Scientist: A histidine on a target loop sits where both antibody chains meet. It belongs to a KTSC domain-containing protein from Burkholderiaceae, and the binder is an Fv, numbered sequentially along each chain.

Target: MQPYRNVAGNSGVTAFEILRDGIRVRFADGRTYLYTYRESGRTHVEQMKQRARAGRGLSSYISQTHVPYADKTDRRHD

Starting design: VH: EVKLVESGGGLVKPGGSLKLSCTASGIDLDGYLTSWVRQIPEKRLEWVASIMLYGSTYYPDSVKGRFTISRDNVRNILYLQMSSLRSEDTALYYCARVGMKEYWGQGTLVTVSS VL: DIVMTQAAFSNPVTLGTSASISCRSTKSLLNQFGFIMLYWYLQKPGQSPQLLIYQVSNRASGVPDRFSSSGSGTDFTLRISRVEAEDVGVYYCAQLLEYPGTFGGGTKLEIK

Co-folded model of the target and the binder:
Amino acid sequence: MQPYRNVAGNSGVTAFEILRDGIRVRFADGRTYLYTYRESGRTHVEQMKQRARAGRGLSSYISQTHVPYADKTDRRHD
Amino acid sequence: EVKLVESGGGLVKPGGSLKLSCTASGIDLDGYLTSWVRQIPEKRLEWVASIMLYGSTYYPDSVKGRFTISRDNVRNILYLQMSSLRSEDTALYYCARVGMKEYWGQGTLVTVSS
Amino acid sequence: DIVMTQAAFSNPVTLGTSASISCRSTKSLLNQFGFIMLYWYLQKPGQSPQLLIYQVSNRASGVPDRFSSSGSGTDFTLRISRVEAEDVGVYYCAQLLEYPGTFGGGTKLEIK
Repeated sequence: MQPYRNVAGNSGVTAFEILRDGIRVRFADGRTYLYTYRESGRTHVEQMKQRARAGRGLSSYISQTHVPYADKTDRRHD
Repeated sequence: EVKLVESGGGLVKPGGSLKLSCTASGIDLDGYLTSWVRQIPEKRLEWVASIMLYGSTYYPDSVKGRFTISRDNVRNILYLQMSSLRSEDTALYYCARVGMKEYWGQGTLVTVSS
Repeated sequence: DIVMTQAAFSNPVTLGTSASISCRSTKSLLNQFGFIMLYWYLQKPGQSPQLLIYQVSNRASGVPDRFSSSGSGTDFTLRISRVEAEDVGVYYCAQLLEYPGTFGGGTKLEIK
């Protein structure tokens, strides 16, 4: 996973991983969610990829648009 | 099978306290907007508490300071702690998980009466 | 607070024909990401509410395509083509732009 820049300094997202048909997002509490075209919708996934690369607005997008995830892992580190 | 099951409702006197539980099976509550919604029979619906994926909480003025929502992500349970209860809090209380396929429980009845 | 307004009853409709249910908000429901945060729910007699439409134009999983919704700004319409007996119930609009969300007062679908 690569670090999320958190340009505004107020996001709970710490890291992300761009996948062909999805994005994996890690939060400060160590939880990681997988968002996929199938479960989350292509539009949401592509919007999330853009915000992840920009380091801005990713957590707000997820919470305000209620994007569902395909899978989760409770890994606190790494 | 996906189920949300509310419990903890009952009869309580004004000024009393009650804690509602919503147990989820077949789905996770973690990472979603989850809420308590109440309904007086044949009346409108009212969101009374919401907890966001990061744990931020929101309440309408009618219950702010008296109700507290929390979520146990390990046990997959949503809670509503109610205190300083009033007769106007009498209602059927649903839990809900927001999503593209949204899930609701059957509700638990809270009656606040002398 | 955003107030959501609905008439208590729809115009009565004959089974197999179309019905429309209107909803108004006191302010625009457009969020910063370009989504209009307007939701439609159906509560059938004796049941919990069920989501029909999210974000104005998206049908929830399992909802038939005879349900559709339109609107922008503050005026919204749910349309039901080919009304069936199972569609009887109370239809609520709701906003989830500002938390906690707010429901309209509900519109009871009437069949002639």

What surrounds that histidine?

Colleague: Target His66 lies among heavy-chain Leu33 and light-chain Tyr39, Leu96 and Tyr99. The heavy chain also reaches the target's Arg31 and Lys72, while light-chain phenylalanines rest on its helices. All structures and effects here come from computing and comparing predicted interfaces, not from measurement.

Scientist: How does heavy-chain Y32R compare with the starting design?

Colleague: It probably underperforms. Tyr32 in CDR-H1 lies against target Pro68 and Tyr69 and hydrogen-bonds to the Tyr69 backbone. With arginine, no reliable complex emerges, suggesting that a flexible, charged chain cannot stand in for the ring.

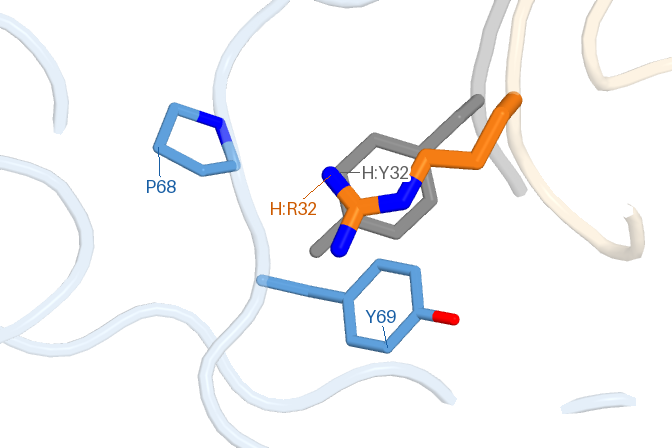
Heavy-chain Y32R beside target Pro68 and Tyr69, with the old side chain gray, the new one orange and target residues blue. Here and below, any dashes link polar atoms that lie close in one sampled model; only those that persist from model to model count as bonds in the text.

Scientist: Does heavy-chain L53N gain or lose affinity?

Colleague: It gains predicted affinity and becomes the running best. Leu53 in CDR-H2 touches target Phe27, Ile62 and Ser63. Asparagine keeps only Ser63, while light-chain Phe33 picks up target Thr65. A polar group may suit the serine, though the contacts don't fully explain the gain.

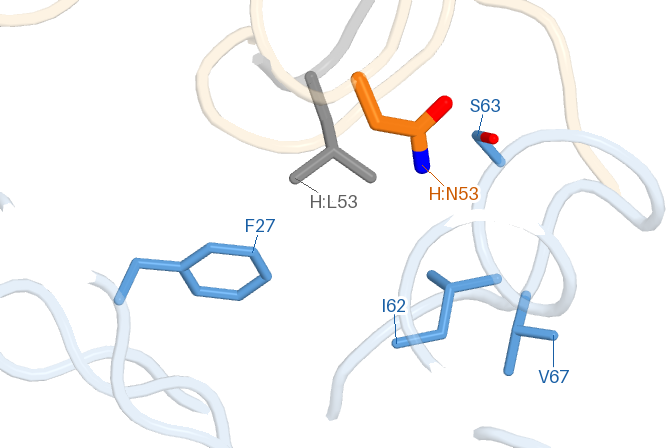
Heavy-chain L53N near target Phe27, Ile62 and Ser63.

Scientist: Should I prioritize heavy-chain M100E with light-chain V56A?

Colleague: No, predicted binding falls. Like the methionine, Glu100 in CDR-H3 rests on target Pro68, and it adds a hydrogen bond to target His44. Light-chain position 56 makes no lasting contact either way. Heavy-chain Arg71 also comes near target Arg31, so repulsion may contribute, as may the cost of shielding glutamate from water. Neither substitution can be singled out.

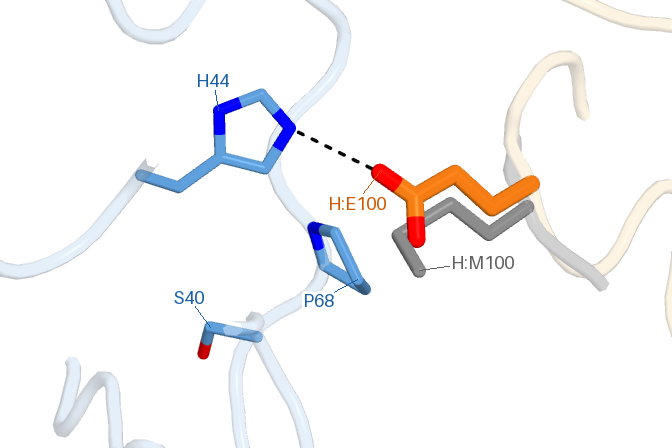
Heavy-chain M100E near target Ser40, His44 and Pro68.

Scientist: What is expected of heavy-chain M52Y with N53W?

Colleague: Binding is likely much impaired. Met52 only grazes target Ser63, and Asn53 sits against it. With two large rings there, the placement becomes uncertain. Crowding against the helix is plausible, from either or both.

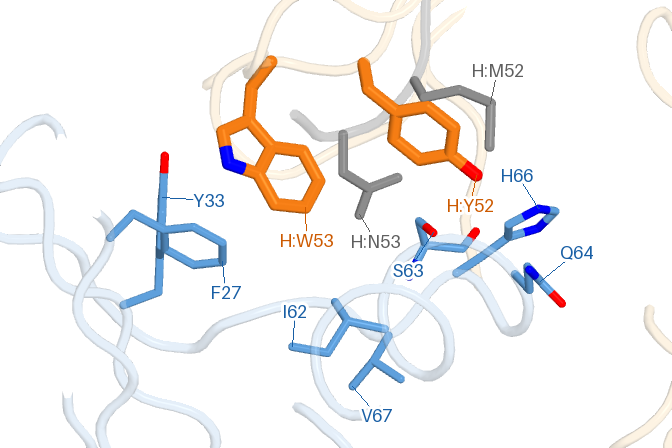
Heavy-chain M52Y and N53W laid onto the earlier design's pose, near target Phe27, Ile62 and Ser63.

Scientist: How does heavy-chain D30M affect the binder?

Colleague: It probably falls far short of the running best. Asp30 in CDR-H1 forms salt bridges with target Arg31 and Lys72, hydrogen-bonds to target Tyr33, and makes a backbone hydrogen bond with target Tyr69. Methionine yields no dependable pose, presumably because it cannot replace the carboxylate between those positive charges.

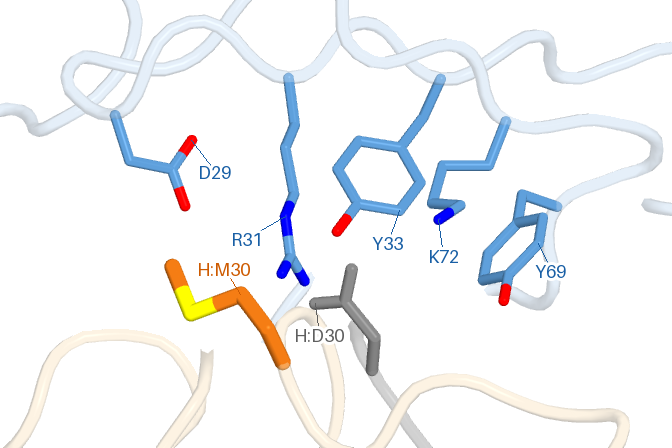
Heavy-chain D30M among target Arg31, Tyr33, Tyr69 and Lys72.

Scientist: Is heavy-chain Y54L a gain or a loss?

Colleague: A predicted gain, and it carries forward. In the running best, Tyr54 of CDR-H2 contacts target Phe27, Ser59 and Ile62 and hydrogen-bonds to target Tyr35. Leucine retains only Phe27. A smaller nonpolar group may fit that ring more comfortably, but the contacts alone don't account for the improvement.

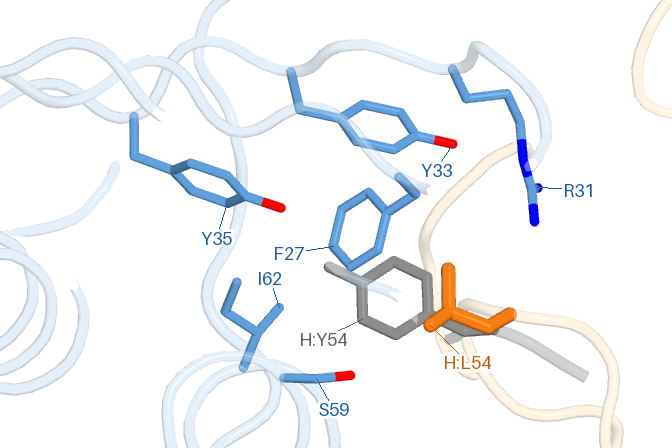
Heavy-chain Y54L near target Phe27, Tyr35, Ser59 and Ile62.

Scientist: Does light-chain F33H deserve priority?

Colleague: Not particularly. Predicted binding is about the same, so phenylalanine stays. Phe33 in CDR-L1 lies against target Arg51, Ser60, Tyr61 and Gln64. Histidine touches Arg51, Gly57 and Tyr61, and hydrogen-bonds to Arg51, Ser60 and the Tyr61 backbone. Elsewhere, some packing is added, but light-chain Gln55 loses its bond to the target Thr65 backbone. The exchanges seem to cancel.

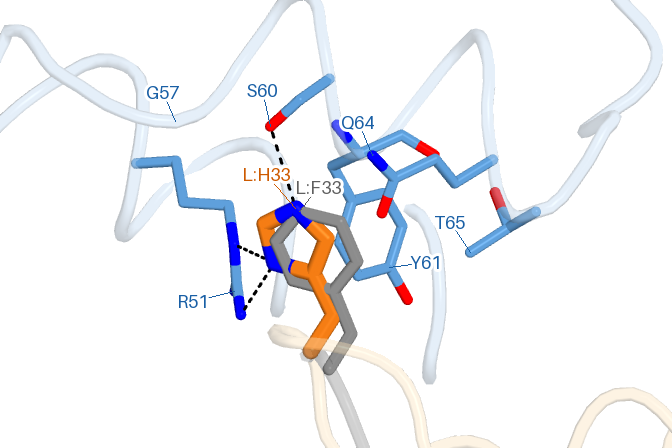
Light-chain F33H among target Arg51, Ser60, Tyr61 and Gln64.

Scientist: What is the forecast for heavy-chain G99F with light-chain F35Y?

Colleague: Likely impaired. Gly99 in CDR-H3 brushes target His66, whereas phenylalanine leans on target Pro68. Light-chain Tyr35 preserves the packing against target His44, Tyr61 and Thr65 and adds a hydrogen bond to Tyr61. The added contacts don't explain the decline, though either larger side chain might strain the fit.

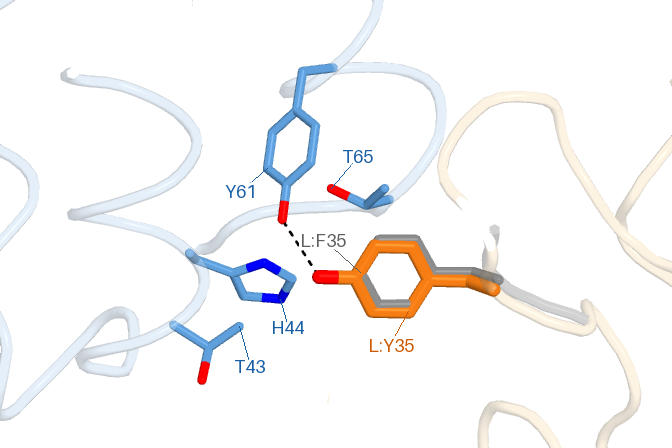
Light-chain F35Y beside target His44, Tyr61 and Thr65.

Scientist: How does heavy-chain Y32G with light-chain Q55F compare?

Colleague: It probably does far worse. Glycine gives up Tyr32's hold on target Pro68 and Tyr69. Phe55 in CDR-L2 trades the hydrogen bond to the target Thr65 backbone for packing on Thr65 and His44. CDR-H1 appears to shift, with Asp28 bonding to Tyr69 as Asp30 lets go of it. Losing the tyrosine fits the Y32R result, but both substitutions may matter.

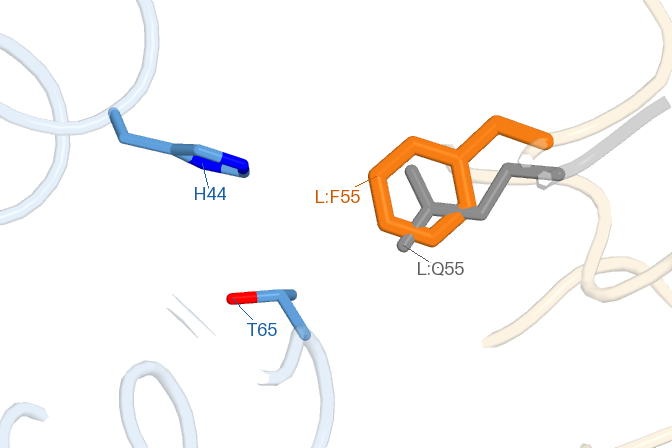
Light-chain Q55F beside target His44 and Thr65.

Scientist: Does affinity rise or fall with light-chain F33L and Q55V?

Colleague: Predicted affinity drops sharply, and no trustworthy pose remains. Leucine lacks the flat ring that Phe33 lays against the target's helices, and valine cannot make Gln55's hydrogen bond. Since F33H loses that bond without net harm, the ring may matter here, but this pair cannot establish that.

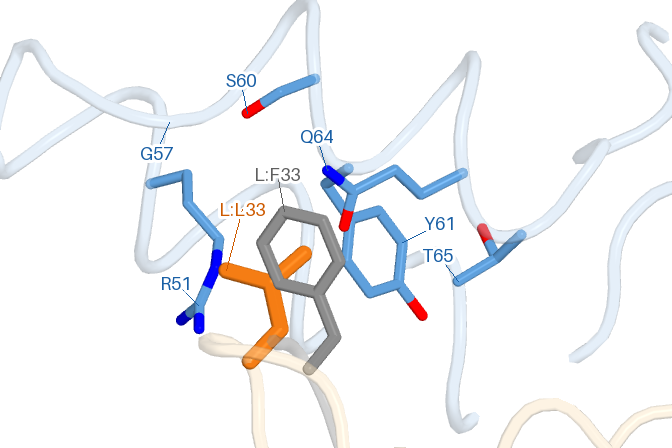
Light-chain F33L near target Arg51, Ser60, Tyr61 and Gln64.

Scientist: Should I prioritize heavy-chain G99S with E102D?

Colleague: Yes, predicted binding rises, and both join the running best. Where glycine hardly reaches target His66, Ser99 hydrogen-bonds to its backbone. Position 102 has no persistent contact before or after. Light-chain Tyr39 and Leu96 release His66, while light-chain Tyr99 packs against it and heavy-chain Met100 reaches target Ser40. The serine bond is an appealing explanation, but it isn't isolated.

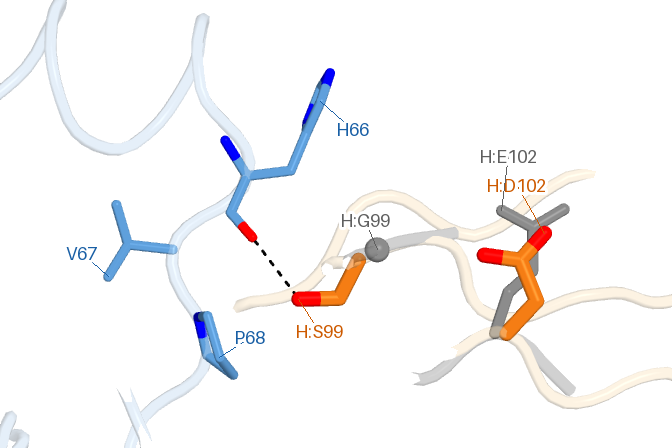
Heavy-chain G99S and E102D, with target His66, Val67 and Pro68.

Scientist: What is expected from heavy-chain D28N with light-chain L97V?

Colleague: Likely improved, so both are kept. Asp28 in CDR-H1 has a salt bridge with target Lys72, while asparagine only skims Lys72 and Tyr69. Position 97 in CDR-L3 has no stable contact either way. Light-chain Tyr39 and Leu96 regain target His66, and light-chain Phe33 touches target Thr65. The benefit may be indirect, and this salt bridge appears dispensable.

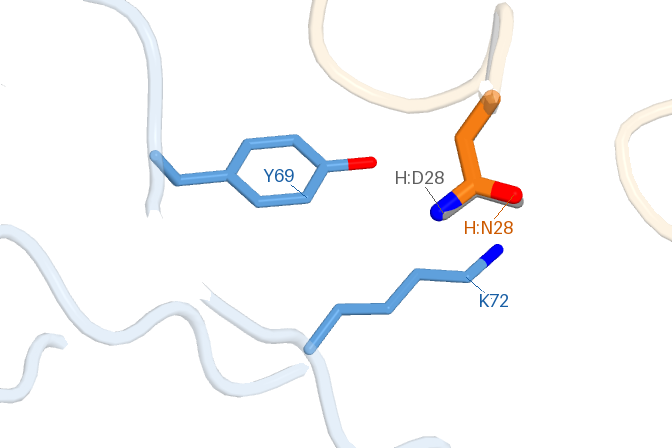
Heavy-chain D28N near target Tyr69 and Lys72.

Scientist: How does heavy-chain D30P with light-chain N31L fare?

Colleague: It probably underperforms badly, with no convincing placement. Proline removes Asp30's charge and constrains the loop backbone, while Asn31 in CDR-L1 has only glancing contact with target Gln64 and Thr65. Given D30M, losing the aspartate could suffice, though the leucine may contribute.

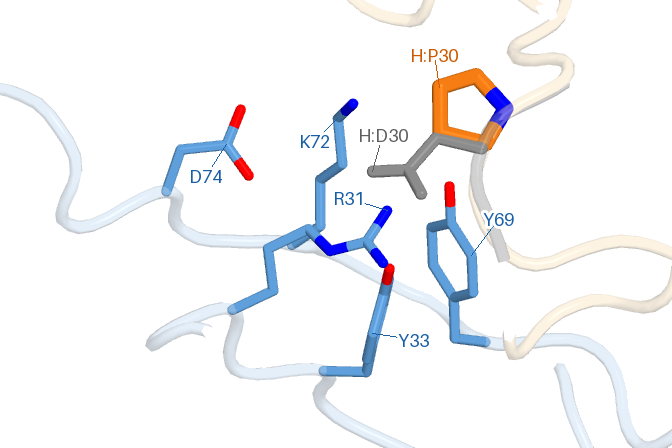
Heavy-chain D30P laid onto the earlier design's pose, near target Arg31, Tyr33 and Lys72.

Scientist: Does heavy-chain S99R gain or lose affinity?

Colleague: It loses a great deal of predicted affinity. Serine's bond to the target His66 backbone disappears, and arginine lies against target Pro68 instead. Phenylalanine does likewise in the G99F pair, which also declines, so this position seems to favor a small side chain.

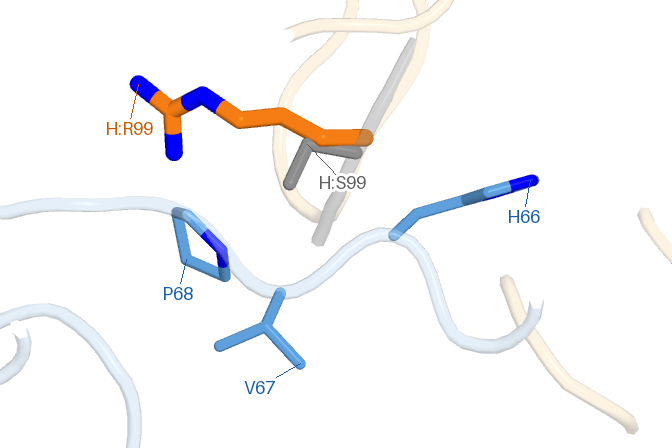
Heavy-chain S99R beside target His66, Val67 and Pro68.

Scientist: Is heavy-chain D30V with light-chain L96S worth prioritizing?

Colleague: No, predicted binding falls steeply. Val30 still touches target Arg31 and Lys72 and keeps the backbone bond with target Tyr69, but both salt bridges and the bond to target Tyr33 vanish. Ser96 in CDR-L3 scarcely reaches target His66, which leucine packs against. Either loss could contribute.

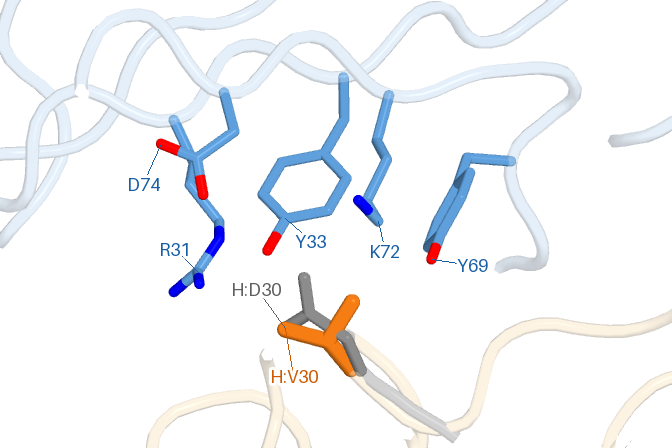
Heavy-chain D30V among target Arg31, Tyr33, Tyr69 and Lys72.

Scientist: Which design is best overall?

Colleague: The one carrying heavy-chain D28N, L53N, Y54L, G99S and E102D with light-chain L97V. It is predicted to bind far better than the start, with a confidently modelled interface.

Final design: VH: EVKLVESGGGLVKPGGSLKLSCTASGINLDGYLTSWVRQIPEKRLEWVASIMNLGSTYYPDSVKGRFTISRDNVRNILYLQMSSLRSEDTALYYCARVSMKDYWGQGTLVTVSS VL: DIVMTQAAFSNPVTLGTSASISCRSTKSLLNQFGFIMLYWYLQKPGQSPQLLIYQVSNRASGVPDRFSSSGSGTDFTLRISRVEAEDVGVYYCAQLVEYPGTFGGGTKLEIK

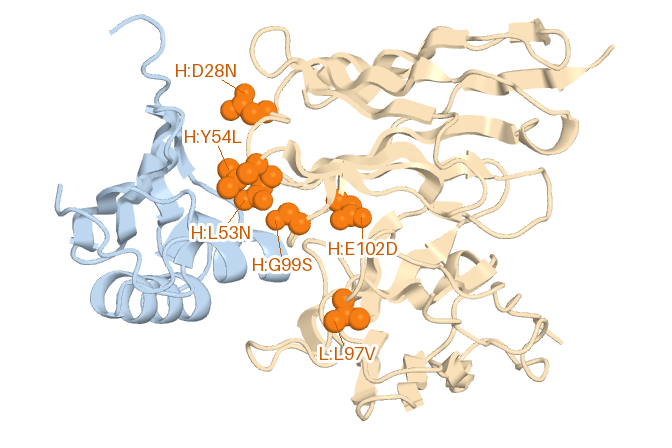
The whole final complex, with the target pale blue, the binder pale orange and side chains that differ from the start as orange spheres.

Scientist: So what does this target want from a binder?

Colleague: On the heavy chain, the predictions favor Asp30 between target Arg31 and Lys72, Tyr32 against target Pro68 and Tyr69, and a small hydrogen-bonding residue at 99 beside the target His66 backbone. They prefer asparagine at 53 by target Ser63 and leucine at 54 on target Phe27.

On the light chain, they favor a ring at 33, either phenylalanine or histidine. The best design also retains Phe35 on the target's helices, Gln55 at the target Thr65 backbone, and Tyr39, Leu96 and Tyr99 around target His66, although none is varied alone.

They argue against removing heavy-chain Asp30's charge or Tyr32's ring, placing bulk at heavy-chain 99, or putting large rings at heavy-chain 52 and 53 together. Extra contacts alone are a poor guide to predicted binding here.